Designing a nanobody against a DUF2288 domain-containing protein

The target is a DUF2288 domain-containing protein from Pseudomonadota.

Target sequence: MQDEFKSLRDKLHAEFAQVDWKEIERFFSRGMLINVSKELDLLAVAEAMANDDRKSVQFWIDSGGVARMTDDIALDFARRQPALWAVVVAPWILVQERIIH

Starting nanobody, numbered sequentially along the chain: QVQLQESGGGSVQAGGSLKLSCAASGRDFSRFNVGWFRQAPGQDREFVATIIPDGNTYYADSVKGRFTISRDNAKNTGYLQMNSLKPEDTAVYYCAAIDPNFGGLGSVTYYWGQGTQVTVSS

Structure prediction before any mutation:
Amino acid sequence: MQDEFKSLRDKLHAEFAQVDWKEIERFFSRGMLINVSKELDLLAVAEAMANDDRKSVQFWIDSGGVARMTDDIALDFARRQPALWAVVVAPWILVQERIIH
Amino acid sequence: QVQLQESGGGSVQAGGSLKLSCAASGRDFSRFNVGWFRQAPGQDREFVATIIPDGNTYYADSVKGRFTISRDNAKNTGYLQMNSLKPEDTAVYYCAAIDPNFGGLGSVTYYWGQGTQVTVSS
């Protein structure tokens, strides 16, 4: 954790970003993208992954809320160009479609 | 590379207000998160607030409710409105551009300004 942050949550909020698909597309082919469903709190998932909270992460995987990005989702993002949230939890990049109303 | 210059610092009495600006030149500022950090004498630099390109904000607990971060992407400028200032807010305030391009493994990049002094007297 960088010295400027007193907590992991502060760091995740500073590094949390809206991205275009083209900015992260190259990581899809490397298997580094994790899709987080719209119903979940992206930064709560990121924090749990960074803290190695295996129980919470496994629960979200089992319920379908967290998964490696599939070809179908990647194609959909490439075609629709939705607003995406992303945050790095090395070696992963967590990605979530932003709900805009 | 992006270069950042803070301005708007100065001396105020407790309870007063100041507005800091962070002017950017160089690369496309509108794609970066903007952060404000501060360093008091004898302390580590600490996080104050961040704002992403689309306006979502987050604040450290110590400033929540008193400080407001904003940005004007057309002017390549970030702002920190500081109200209800306390002597404890005395610090050099730094603007940061945080590059969300997710280049190489774990490589979020920070670009730092030179800092502006804020002094709050009792």

All structures and binding changes described here are a computational model's predictions, not experimental observations.

What does L105D, in the binder's CDR3, do to the starting design? The variant comes out ahead in the prediction and becomes the parent sequence. L105 only grazes target M32, and D105 only grazes target F27, so contacts do not explain the gain. A polar side chain may simply suit a position that buries so little.

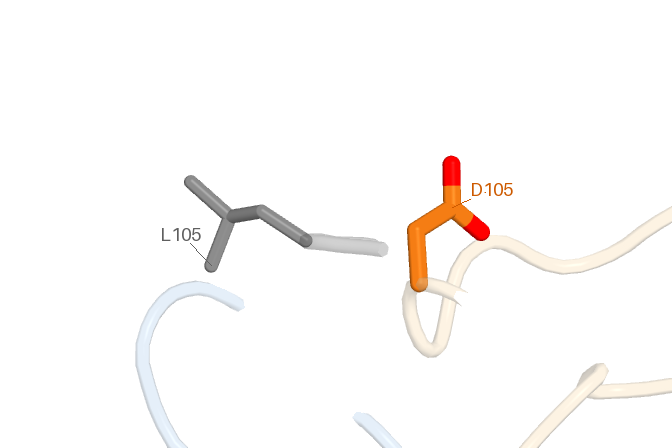
L105D, with the old binder overlaid on the new pose, shows the old side chain in gray and the new in orange, with no target residue (blue in the close-ups) near enough to draw. The close-ups each come from a single predicted structure, whose polar contacts are dashed; the discussion ignores those that don't recur across predictions.

How does F102L, also in CDR3, compare with this parent sequence? Predicted affinity falls, and F102 stays. The phenylalanine rests against target V19, I24, A86, V88 and I93 and makes a backbone hydrogen bond to target R26. Leucine keeps only V19 and I93, suggesting that here it fills the hydrophobic patch less well.

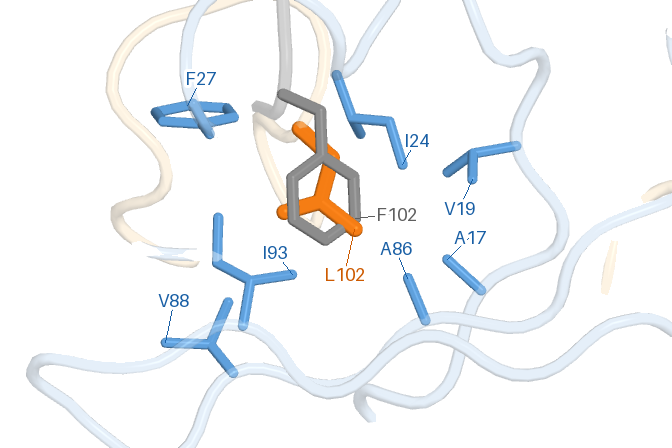
F102L is shown with target V19, I24, A86, V88 and I93.

What happens when N33V in CDR1 is combined with F102G? The variant falls far behind in the prediction and is dropped. It has no reliable pose. Valine cannot make the side-chain hydrogen bonds that N33 forms with the backbone of target A14 and F16, and glycine offers the hydrophobic patch no side chain. Either mutation could be responsible, or both.

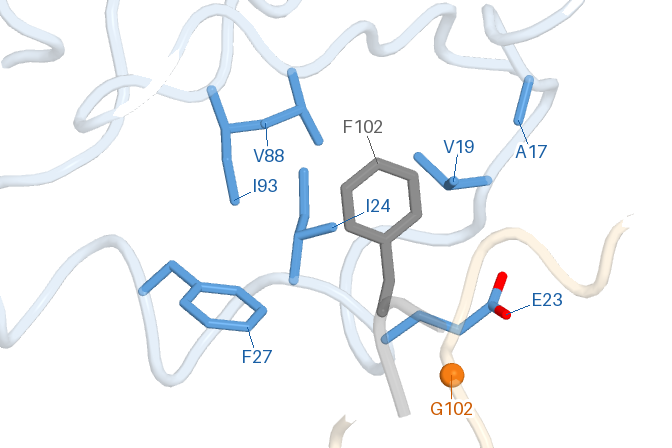
F102G, with the variant overlaid on the earlier pose, is shown near target V19, I24, F27, V88 and I93.

What is the effect of P100L in CDR3? The binder is predicted to bind far more weakly, so proline is kept. P100 lies against target A17, whereas the leucine variant cannot be placed with confidence. Proline restricts the backbone, and its ring may help hold CDR3 in shape.

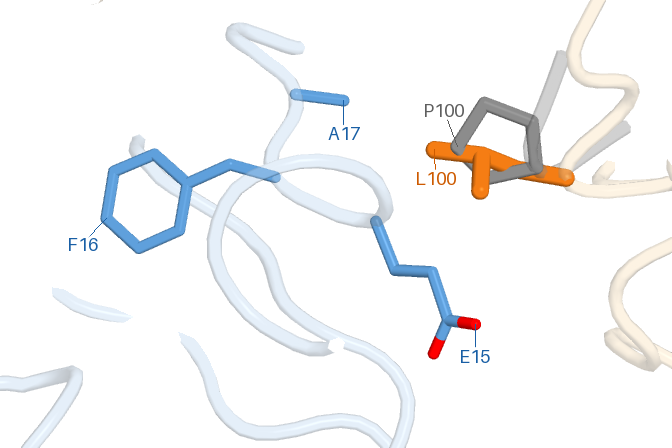
P100L is shown beside target E15, F16 and A17.

What follows from D105N? Predicted affinity is essentially unchanged, and the parent sequence stands. Aspartate brushes target F27, while asparagine brushes target R26 and F27. Since the neutral amide does as well as the acid, the earlier gain at this position probably does not depend on negative charge.

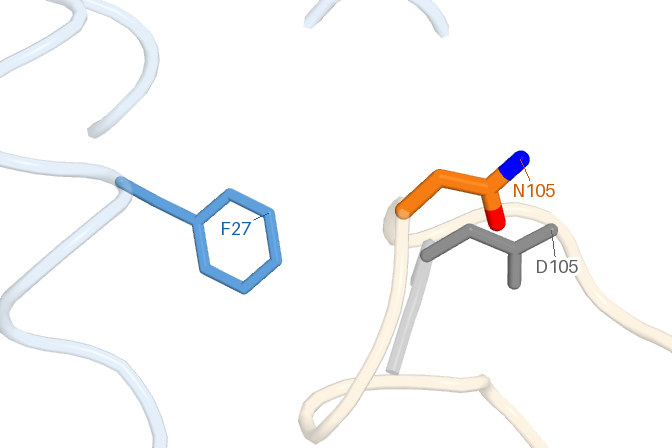
D105N is shown next to target F27.

How do F102L and G104D fare together in CDR3? The variant is predicted to bind more tightly, and both mutations enter the parent sequence. G104 has only a backbone hydrogen bond to target R26. D104 forms a salt bridge with that arginine and a backbone hydrogen bond to target R30, on the same helix. L102 now bonds to R26 through the backbone and sits against target F27, V88 and I93. In CDR2, P53 and D54 gain contact with target Q18. Because F102L alone comes out behind, the gain points to G104D, probably through charge pairing, although G104D is not tried with phenylalanine.

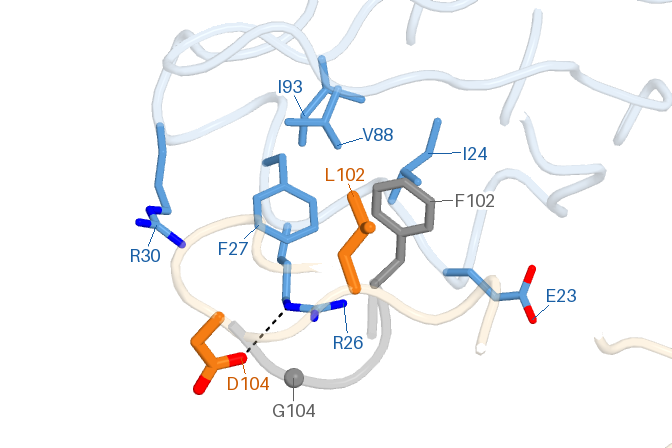
F102L and G104D are shown with target R26, F27, R30, V88 and I93.

What does G106P do in the same loop? Predicted affinity drops sharply, and glycine stays. G106 scarcely reaches target F27 and V88, while proline presses against both and against target M32 and I93. The pose shifts, however. Framework F37 and R45 lose their packing on target E4, and E46 loses its salt bridge to target K6. New contacts from binder D44 and R45 to that target loop evidently do not compensate.

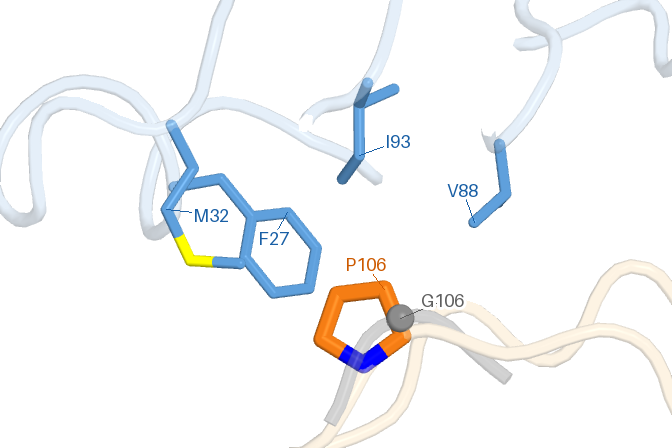
G106P is shown among target F27, M32, V88 and I93.

What about N33R together with D104N? This variant comes out far behind in the prediction and is set aside, with no dependable pose. Arginine is much longer than the asparagine that bonds to the backbone of target A14 and F16, and N104 lacks the charge for a salt bridge to target R26. The two effects cannot be separated.

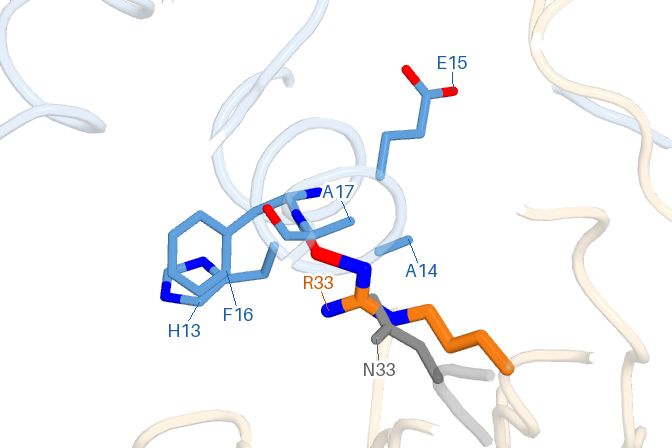
N33R is shown near target H13, A14, E15, F16 and A17.

How does the binder respond to I52R in CDR2? The prediction is about level, so isoleucine remains. I52 leans on target W85. Arginine instead lies against target F16 and hydrogen-bonds to the backbone of target H13, while binder P53 loses contact with target Q18. The gains and losses appear to cancel.

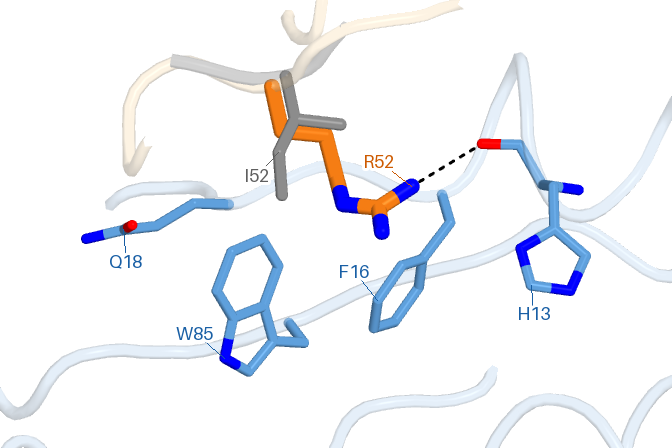
I52R is shown with target H13, F16, Q18 and W85.

What does P100L do now that the parent sequence carries L102 and D104? It is again predicted to bind much more weakly and is not kept. Proline only skims target A17, Q18 and V19, whereas leucine packs against target A17 and A86. Yet L102 loses target V88, and D104 loses its salt bridge to target R26. This supports the idea that proline positions the residues that follow it.

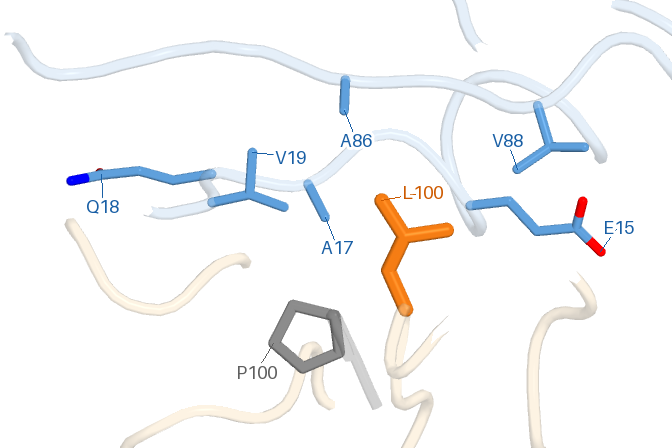
P100L is shown with target A17, Q18, V19, A86 and V88.

What comes of D99L in CDR3? Predicted affinity declines, and D99 is retained. Neither side chain has a lasting contact with the target, so the effect is probably indirect, through loop shape. Binder I98 and P100 gain contact with target E15 and A17, respectively, but L102 leaves target V88 and I93, and the salt bridge from D104 to target R26 disappears.

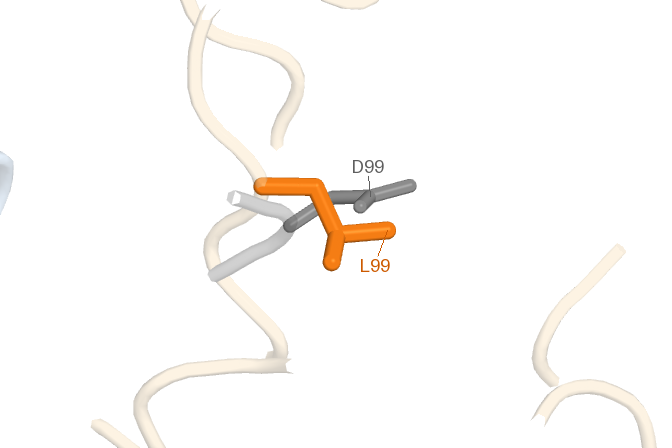
D99L is shown with no target residue close enough to draw.

How does D105N fare in the current parent sequence? Once more the prediction barely moves, and aspartate stays. D105 lightly touches target M32, and N105 lightly touches target R30 and M32. Binder P53 loses contact with target Q18, at no evident cost. Either polar residue seems to serve at position 105.

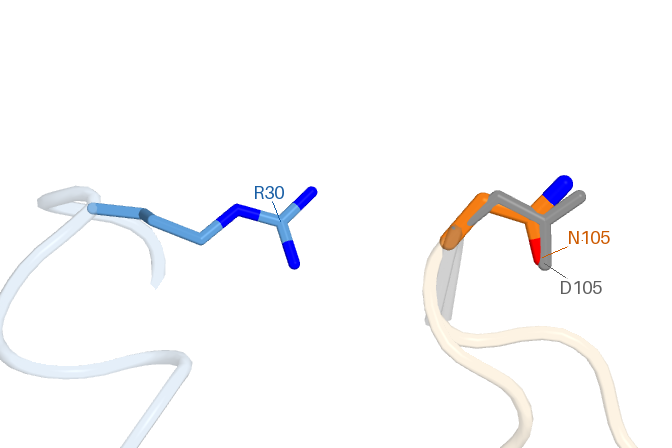
D105N is shown beside target R30.

What is the result of N101D in CDR3? The variant comes out behind in the prediction and is discarded. Both side chains make only glancing contact with target E23 and R26, so the contacts do not distinguish them. One plausible reason is that the new negative charge is repelled by E23.

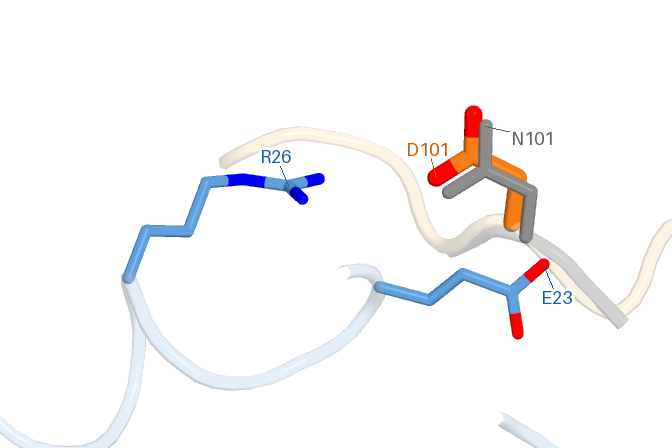
N101D is shown with target E23 and R26.

What happens when P100L is paired with S107G in CDR3? Predicted affinity falls steeply, and neither mutation is kept. L100 reaches target A17, A86 and V88, more than proline does, while position 107 has no persistent target contact either way. Binder L102 loses target V88, I98 loses target A14, and P53 loses target Q18. P100L alone also falls far behind, so S107G brings no rescue, but its own effect is unknown.

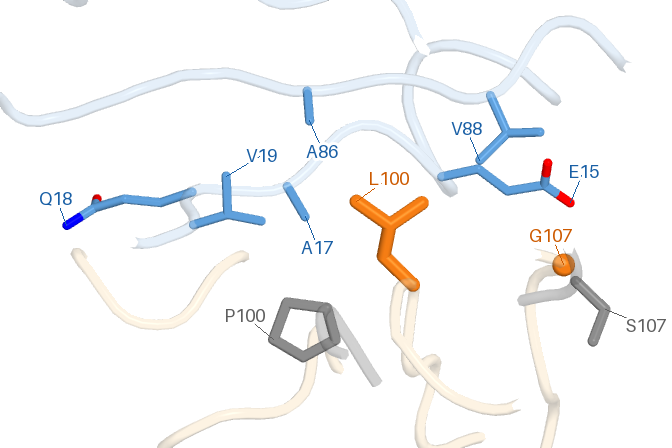
P100L and S107G are shown with target A17, Q18, V19, A86 and V88.

How does T50N in CDR2 compare? The binder is predicted to bind far more weakly, so threonine stays. T50 fits against target A14, in a helix. Asparagine trades this for a hydrogen bond to the backbone of target H13. Meanwhile, binder R31 loses its salt bridge to target E23, and F37 and F47 lose their packing and backbone hydrogen bond, respectively, with target E4. The trade seems to unsettle the wider interface.

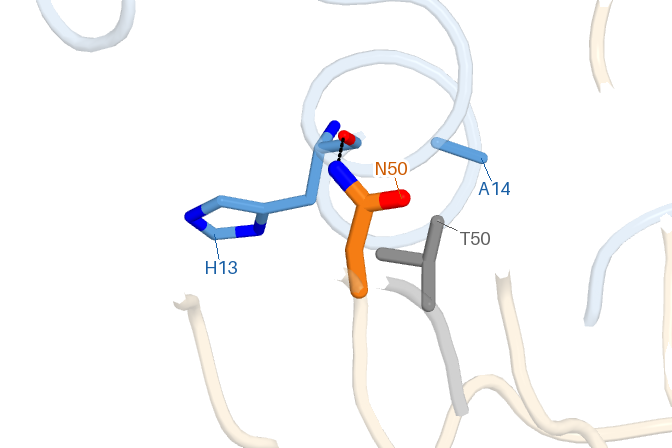
T50N is shown next to target H13 and A14.

What does G106I do? It lands far behind in the prediction, and glycine is retained. Isoleucine reaches well beyond glycine, packing against target F27, M32, V88, A90, P91 and I93, and binder P100 gains contact with target A17. But framework F37 and R45 no longer rest on target E4, and F47 loses its backbone hydrogen bond to it. As with proline, added bulk here seems to come at the expense of the framework's hold.

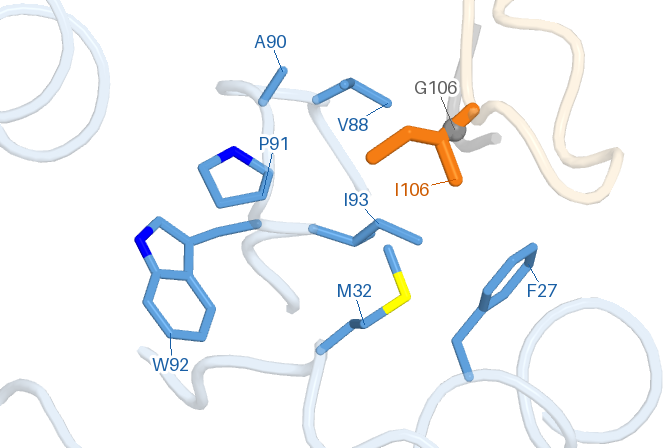
G106I is shown among target F27, M32, V88, A90, P91 and I93.

What is the effect of T50Y? Predicted affinity falls a long way, and the mutation is dropped. No trustworthy pose emerges, so the new contacts are unknown. Tyrosine is probably too large for the space threonine occupies against target A14.

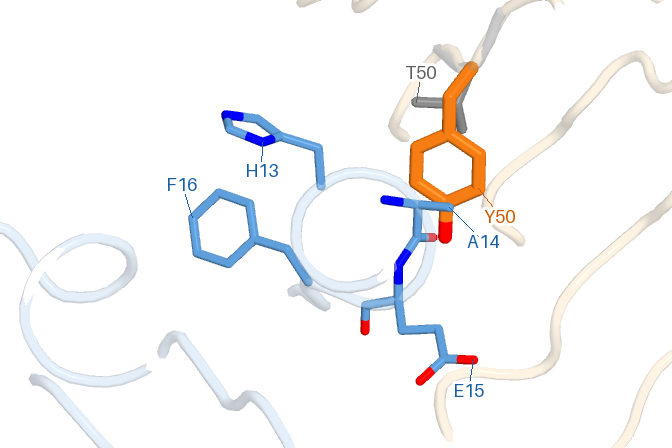
T50Y, with the variant overlaid on the earlier pose, is shown near target H13, A14, E15 and F16.

How does N101V fare? Predicted affinity rises, and valine joins the parent sequence. Where asparagine only grazes target E23 and R26, valine packs against E23. It plausibly rests on the glutamate's hydrocarbon stem without bringing in the like charge that aspartate does.

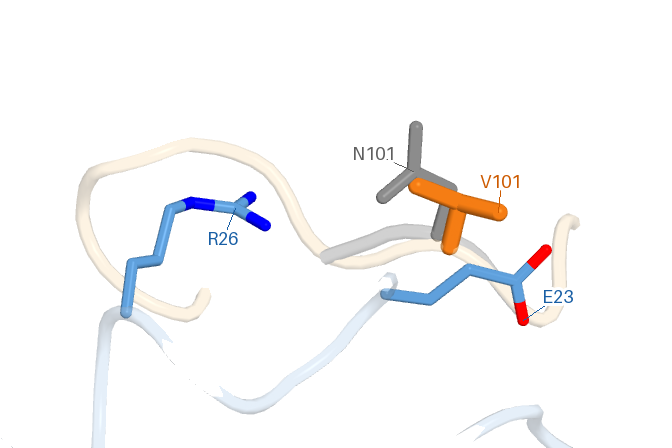
N101V is shown with target E23 and R26.

What follows from I52N? The variant is predicted to bind about as well as the parent sequence, which is kept. I52 lies against target F16 and W85, while asparagine merely brushes target Q18 and W85. Together with the arginine result, this suggests that hydrophobic packing at position 52 is dispensable.

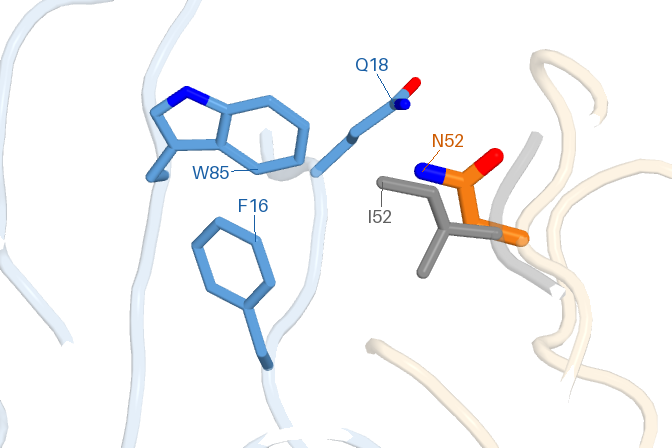
I52N is shown with target F16, Q18 and W85.

The best design overall carries N101V, F102L, G104D and L105D. It has a confidently modelled interface and comes out far ahead of the starting nanobody in the prediction.

Final sequence: QVQLQESGGGSVQAGGSLKLSCAASGRDFSRFNVGWFRQAPGQDREFVATIIPDGNTYYADSVKGRFTISRDNAKNTGYLQMNSLKPEDTAVYYCAAIDPVLGDDGSVTYYWGQGTQVTVSS

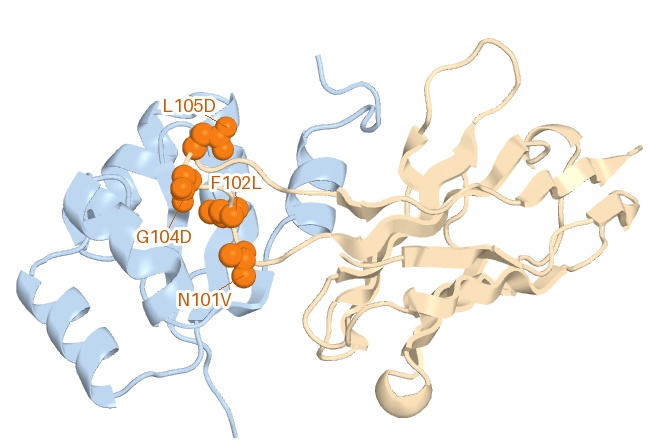
The final complex shows the target in pale blue, the binder in pale orange and the side chains that differ from the start as orange spheres.

Against this target, the predictions favor a CDR3 that matches the helix bearing E23, R26 and R30 and the hydrophobic patch beside it. That means valine rather than an acid at binder position 101, aspartate at 104 to pair with target R26, and a polar residue at 105. Position 102 suits a hydrophobic side chain against target V88 and I93, with leucine coming out ahead only alongside D104.

The predictions also favor keeping D99, P100 and G106, which appear to shape the loop, and the compact T50 against target A14. Binder N33 bonds to the target backbone and seems worth keeping, though it is never mutated alone. Position 52 is tolerant. What to avoid is extra bulk at 50, 100 or 106, and any new contact that costs the salt bridge to target R26 or the framework's hold on target E4 and K6.